# Reshaping a minibinder against an iron-chelator utilization protein

The surface that the binder covered, on an iron-chelator utilization protein from Enterobacterales, had three main parts: an exposed strand near the N terminus, a short helix, and a C-terminal stretch bearing aromatic side chains. The binder, 80 residues long, met them with two helices, a loop and a strand of its own. All structures and binding outcomes here came from computation, and none was measured.

Target sequence: MGDKLVIGGPRGSLVVPEDYAWQLYVCDESGMPALRRRLLGLRQLPARPQVAAIVTIADASYKDYLADLDGFNIEWVVGHNPAFVAERLAQVKVPAEDYFIWLTGEGAVVKSLLARFEDESIDQQLVRSQAYWHSK

Starting binder: GKKSFRFSAKIKNKEGEEVAKDLIESIRIPLEKYIKANPDASKEEILEELEEIVNVLLFEPGSPDADKIDSVEITFELFQ

The two are predicted to dock like this:
Amino acid sequence: MGDKLVIGGPRGSLVVPEDYAWQLYVCDESGMPALRRRLLGLRQLPARPQVAAIVTIADASYKDYLADLDGFNIEWVVGHNPAFVAERLAQVKVPAEDYFIWLTGEGAVVKSLLARFEDESIDQQLVRSQAYWHSK
Amino acid sequence: GKKSFRFSAKIKNKEGEEVAKDLIESIRIPLEKYIKANPDASKEEILEELEEIVNVLLFEPGSPDADKIDSVEITFELFQ
Repeated sequence: MGDKLVIGGPRGSLVVPEDYAWQLYVCDESGMPALRRRLLGLRQLPARPQVAAIVTIADASYKDYLADLDGFNIEWVVGHNPAFVAERLAQVKVPAEDYFIWLTGEGAVVKSLLARFEDESIDQQLVRSQAYWHSK
Repeated sequence: GKKSFRFSAKIKNKEGEEVAKDLIESIRIPLEKYIKANPDASKEEILEELEEIVNVLLFEPGSPDADKIDSVEITFELFQ
């Protein structure tokens, strides 16, 4: 029959506001469904925030997953190369206020990319990261 | 090894309604990446990763879906 897992019960409540004026998302394929859901919500806002997403994919066919999200600035990176993404993040200019940054993907990659935002000028409460999977 | 898997999920929101299958993709994609990256992982290790994926994606505070989801029931099969 198969193995059964039952998971439930929230572990706290934190709603990430949608109305930050500037938002940066960095993910691999594992984060694309959550990114899609987030961007659909942002699209419904009366004043759409400035959004940039850097999405690392194994091949260009993955672009189809977000094809219905025109109007958002999505930078596609073909090939999983954390050093290249780190170089791209070094070029990002984070505003002084009213921003949100979200990094997701493989645990070690996410941890390594967070180093870009360990700047004293960056409010760590506005930087979120989640390890969706781990290479062992 | 060449491993594949099948799973089904019943995902309920806080109103008790079963929710859309795009949340299932949020689980499936990272699990596929784990299995490909860890070809020697045991079924027990794969199930542990699956549980962690669900917790991080759907229940961890600050996840975009955490305030919407109440429970997940997964039936999982591994093929080798």

At the outset, the binder's second strand paired with the target's backbone from Asp3 to Gly9. Its first helix lay across target Glu29, Pro33, Arg37 and Trp133, while its second reached target Leu5, Ile7 and Tyr132. Each design made one or more replacements in the parent, the best binder up to that point, and was compared with it.

## Leu23→Gln

Replacing Leu23 with glutamine left computed binding about level. Both side chains rested against target Arg37 from the first helix, so that contact did not seem to require a hydrocarbon. Binder Ser26 lost its hydrogen bond to the arginine, while binder Pro64 moved against it. The parent stayed.

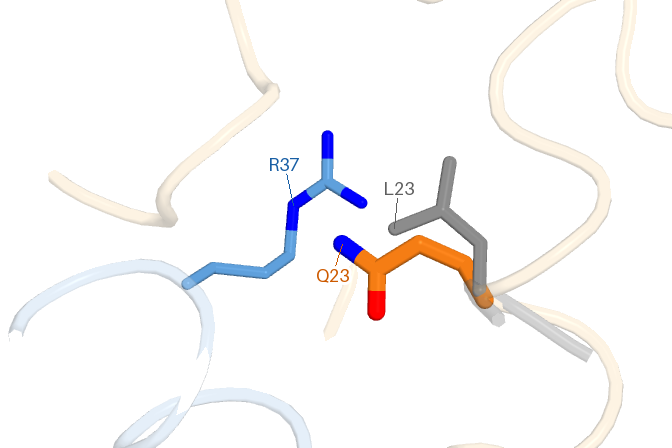
Leu23→Gln beside target Arg37, with the old side chain gray, the new one orange and the target blue. Each close-up shows one of several predicted models, with close polar atoms joined by dashes; a bond that most other predictions lack is treated as absent in the text.

## Ala37→Val

Ala37→Val brought a large predicted loss. Near the end of the first helix, the alanine had nestled against target Trp133 and Ser135. With valine, the calculation could not place the binder reliably. Perhaps the branched side chain was too bulky, or suited the helix poorly, but there were no dependable contacts to confirm either idea.

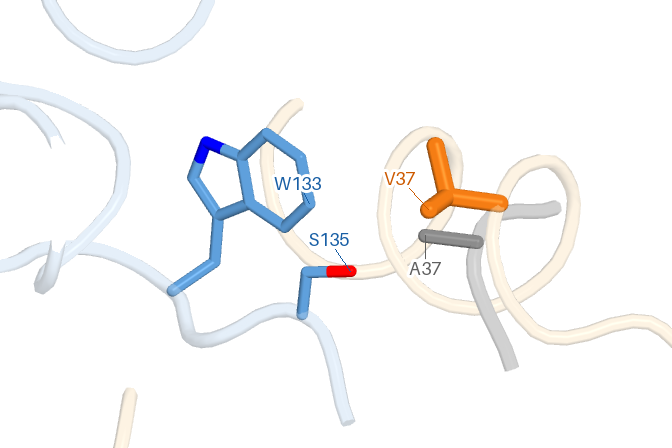
Ala37→Val with target Trp133 and Ser135.

## Glu73→Arg

Reversing a charge on the pairing strand, Glu73→Arg, made little difference to the prediction. Arginine gave up the salt bridge to target Lys4 but still touched target Val6, and binder Thr75 picked up target Gly2. That salt bridge appeared dispensable, though the replacement was not kept.

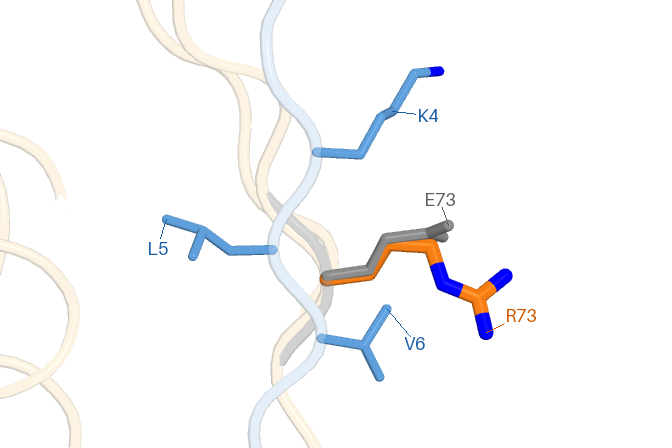
Glu73→Arg near target Lys4, Leu5 and Val6.

## Leu57→Met

Leu57→Met came out ahead in the prediction and became the parent. Both residues lay against target Tyr132 from the second helix. Methionine, unbranched and flexible, may have fitted the ring more comfortably. The first helix also made new contacts, Glu25 with target Pro33 and Lys33 with target Asp28.

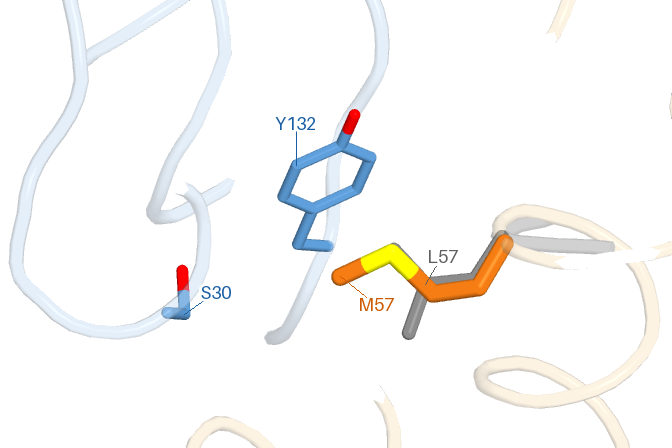
Leu57→Met near target Ser30 and Tyr132.

## Leu58→Phe

With Leu58→Phe, one position along, computed binding went up. Leucine had made no consistent contact with the target, and phenylalanine only grazed target Arg37, while binder Lys33 slipped off target Asp28. These contacts hardly explained the gain; better packing within the binder was one possibility. The new parent carried Met57 and Phe58.

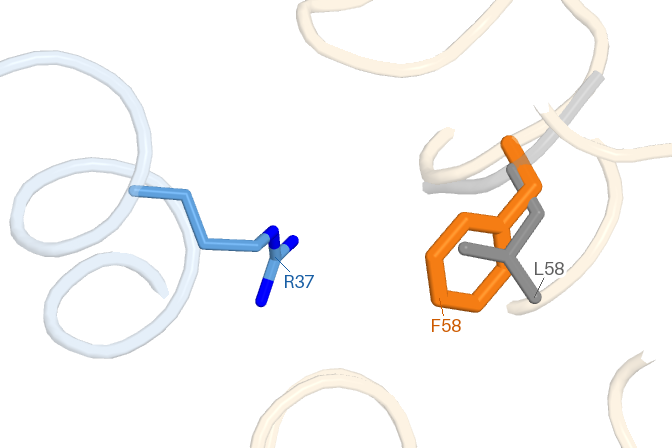
Leu58→Phe near target Arg37.

## Lys33→Leu / Ala37→Ser / Phe59→Gly / Val72→Tyr

These four replacements together fell far behind in the prediction. Leu33 still touched target Glu29 and Trp133 but could not form lysine's salt bridge. Ser37 kept target Trp133 and lost Ser135. Glycine removed the ring that had covered target Ile7, Gly8 and Gly9, and Tyr72 leaned on target Ile7 without valine's backbone hydrogen bond. Binder Met57 also left target Tyr132. With so much disturbed, no single replacement could be blamed.

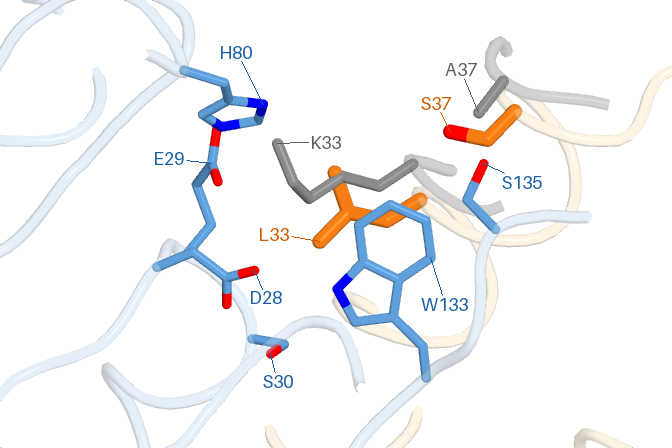
Lys33→Leu and Ala37→Ser near target Glu29, Ser30, Trp133 and Ser135.

## Lys10→Glu

The calculation was essentially indifferent to Lys10→Glu. On the binder's first strand, neither residue engaged the target consistently, which probably explained why either charge would do. Lysine was retained.

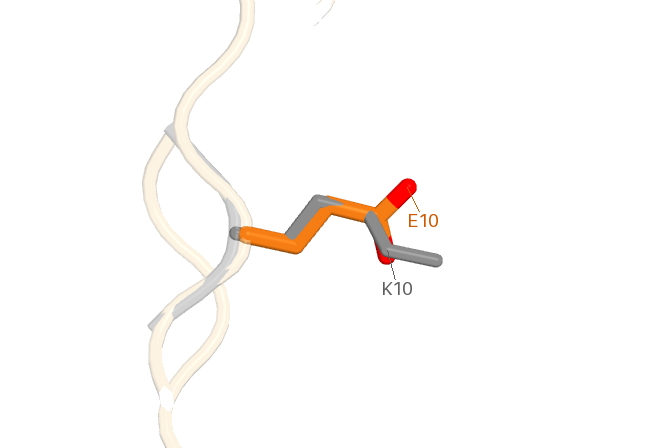
Lys10→Glu, with no target residue close enough to draw.

## Lys33→Met / Gly62→Val / Val72→Phe / Phe76→Asn

This combination was strongly disfavored by the calculation. Met33 lay along target Glu29 and Trp133 with no charge to offer the glutamate. In the loop, Gly62 had made a backbone hydrogen bond with target Leu14, whereas valine turned to target Arg128 and Gln130. Phe72 and Asn76 preserved the strand pairing, so that pairing alone was apparently insufficient. The lost salt bridge and the rearranged loop were both plausible causes.

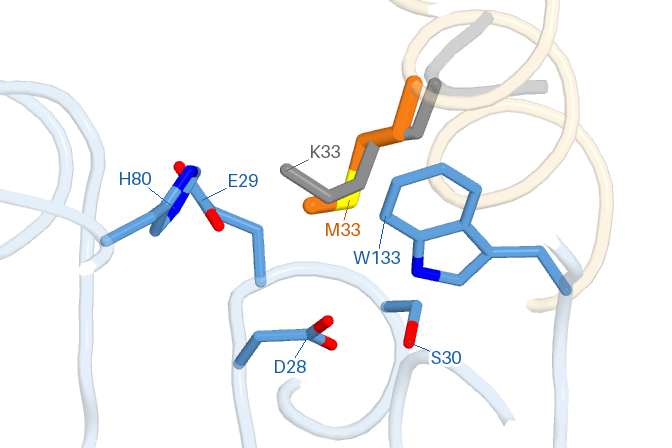
Lys33→Met near target Asp28, Glu29, Ser30 and Trp133.

## Leu23→Gln with Met57 and Phe58 in place

On this parent, Leu23→Gln sent computed binding down. Glutamine kept the contact with target Arg37 and added a hydrogen bond to the backbone of target Pro33, while binder Glu60 lost its bond to target Gln130. An added hydrogen bond was thus no guarantee of a gain. Since the same replacement had been neutral earlier, its effect seemed to depend on the surrounding sequence.

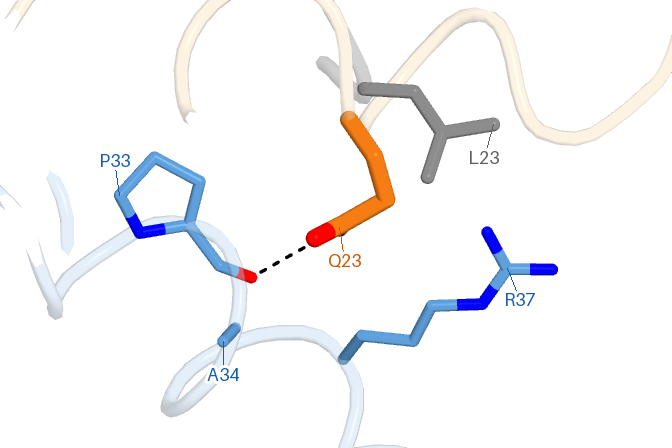
Leu23→Gln near target Pro33, Ala34 and Arg37.

## Asp22→Ser / Lys33→Arg / Glu49→Asp / Leu50→Gln

Computed binding dropped sharply with this set. Ser22 kept a backbone hydrogen bond to target Arg37 but no longer packed against it. Arg33 formed salt bridges with target Asp28 and Glu29, so a positive charge there did not ensure a good result. On the second helix, the shorter Asp49 lost glutamate's hydrogen bond to the backbone of target His134, and polar Gln50 scarcely reached target Leu5. Those weakened contacts may have contributed, though none was tested alone.

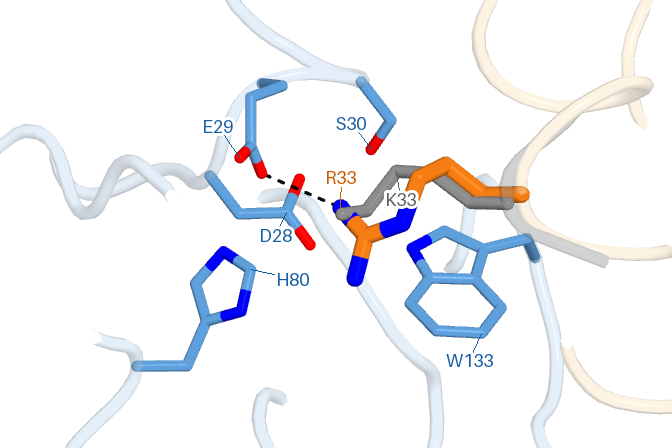
Lys33→Arg near target Asp28, Glu29, Ser30 and Trp133.

## Glu51→Lys / Ile53→Phe / Met57→Phe / Glu77→Tyr

The result of these replacements was a large predicted loss. Lys51 largely let go of target Ile7, but the new rings all found partners: Phe53 met target Tyr132, Phe57 spread over target Ala34, Arg37 and Tyr132, and Tyr77 lay on target Met1 and Gly2. Meanwhile, binder Glu25 left target Pro33 and binder Pro30 left target Trp133. Extra bulk around the tyrosine may have nudged the first helix out of position.

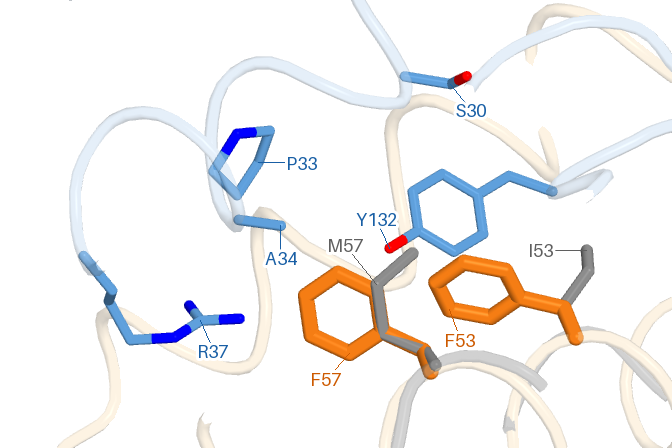
Met57→Phe and Ile53→Phe near target Ala34, Arg37 and Tyr132.

## Lys43→Trp

Lys43→Trp came out behind in the prediction. Early in the second helix, lysine had formed a salt bridge with target Asp3. Tryptophan found no lasting partner, and binder Leu47 also lost touch with that aspartate. This single replacement suggested that the charge pair helped hold down that end of the helix.

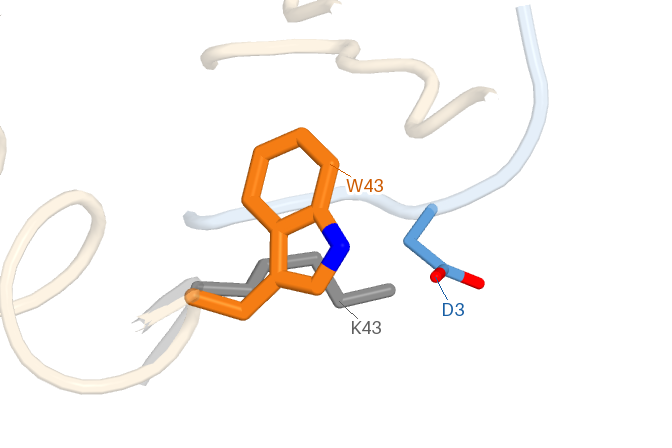
Lys43→Trp near target Asp3.

## Leu50→Phe

Leu50→Phe produced no clear predicted change and was not adopted. The ring sat against target Leu5 just as leucine had. That nonpolar spot apparently accepted either hydrophobic side chain without rewarding the larger one.

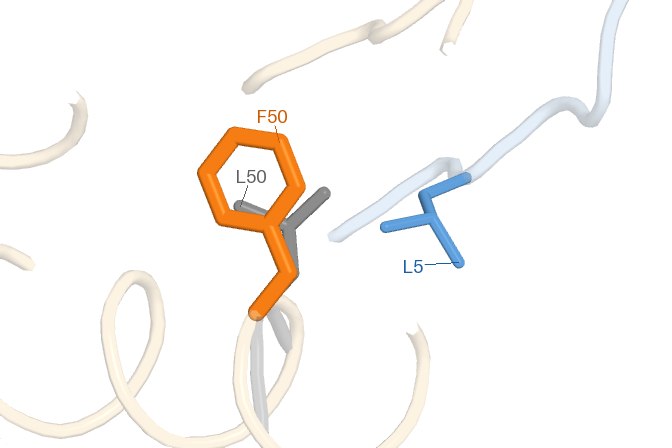
Leu50→Phe against target Leu5.

## Asn55→His

Computed binding held steady with Asn55→His, and the parent remained. In the second helix, asparagine had only brushed target Ile7, and histidine made no regular contact. Binder Glu51 also came away from that isoleucine, suggesting that neither contact carried much weight.

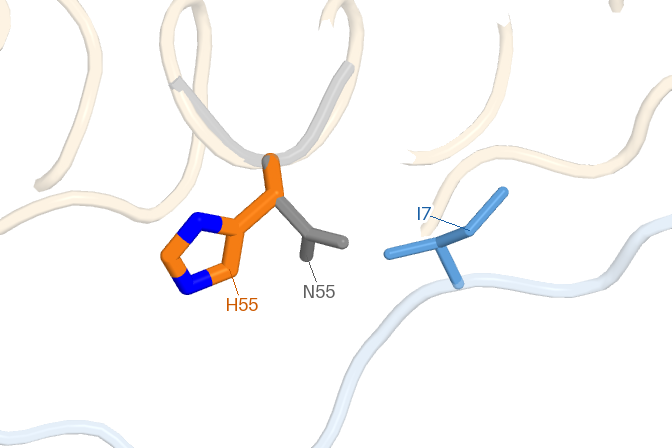
Asn55→His near target Ile7.

## Glu77→Asp

Glu77→Asp finished about even with the parent in the prediction and was set aside. At the end of the pairing strand, glutamate had skimmed target Met1 and Gly2. Aspartate made a hydrogen bond to the backbone of target Gly2, but at an exposed chain end, competition from water could leave such a bond worth little.

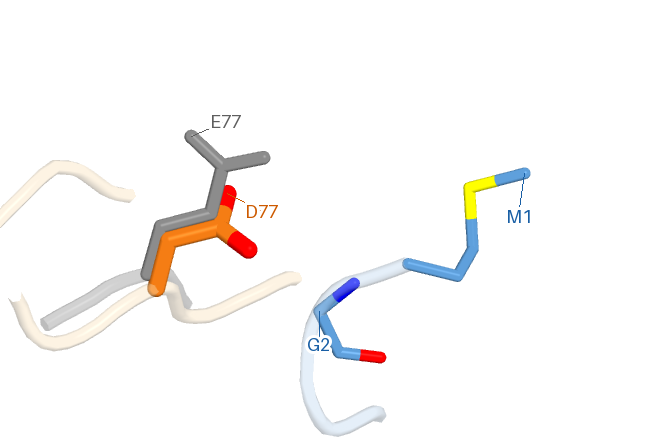
Glu77→Asp near target Met1 and Gly2.

## Ile11→Val / Leu23→Gln / Asp70→Gly / Glu77→Leu

This group gave a predicted gain and was carried forward. Val11, like isoleucine, stayed clear of the target, and Gln23 kept the contact with target Arg37. Where Asp70 had been loosely associated with the target's strand, glycine made a backbone hydrogen bond with target Gly9, perhaps helped by its conformational freedom. Leu77 settled on target Met1 and Gly2, a reasonable nonpolar match. Binder Glu60 and Ser63 lost their hydrogen bonds to target Gln130. The credit belonged to the group, particularly as Gln23 alone had been disfavored on this parent.

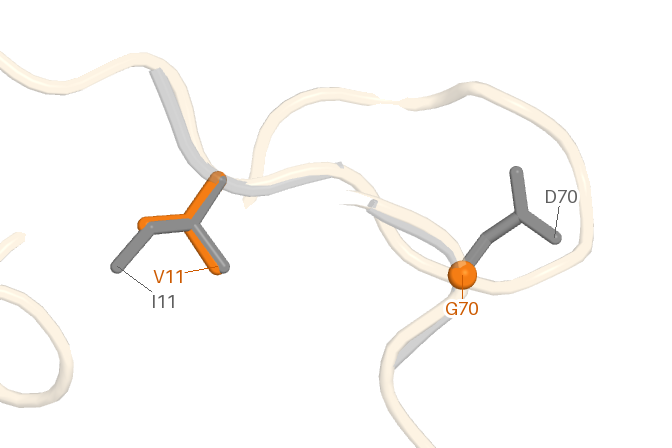
Asp70→Gly and Ile11→Val, with no target residue close enough to draw.

## The resulting binder and what the target asked of it

That last design was the best overall, far ahead of the start in the prediction and with a confidently modelled interface. It carried Ile11→Val / Leu23→Gln / Leu57→Met / Leu58→Phe / Asp70→Gly / Glu77→Leu.

Final binder: GKKSFRFSAKVKNKEGEEVAKDQIESIRIPLEKYIKANPDASKEEILEELEEIVNVMFFEPGSPDADKIGSVEITFLLFQ

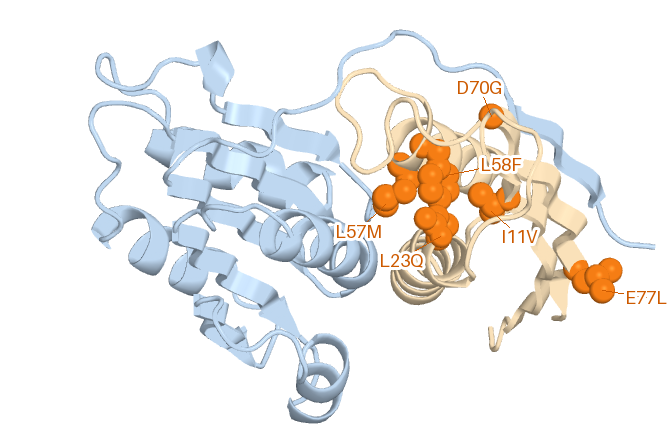
The final complex, with the target pale blue, the binder pale orange and the side chains that differ from the start as orange spheres.

The predictions favored a binder whose positions 70, 72, 74 and 76 paired backbone to backbone with the target's N-terminal strand. Hydrophobic side chains covered that strand: leucine or phenylalanine at 50 on target Leu5, and Val54 and Phe59 on target Ile7. Single replacements supported a small alanine at 37 against target Trp133, methionine over leucine at 57 against target Tyr132, phenylalanine at 58, and a positive Lys43 opposite target Asp3.

Other features had support only from combined replacements. These were Lys33 facing target Glu29, Glu49 reaching target His134, glycines at 62 and 70, and Leu77 at the target's N terminus. Binder positions 10, 55 and 73 tolerated the alternatives tried.

The calculations argued against valine at 37 and tryptophan at 43 and, less directly, against stripping the nonpolar cover from the target's strand or crowding target Tyr132 with rings. They favored a close fit with well-placed charges, and extra bulk or another hydrogen bond did not reliably raise computed binding.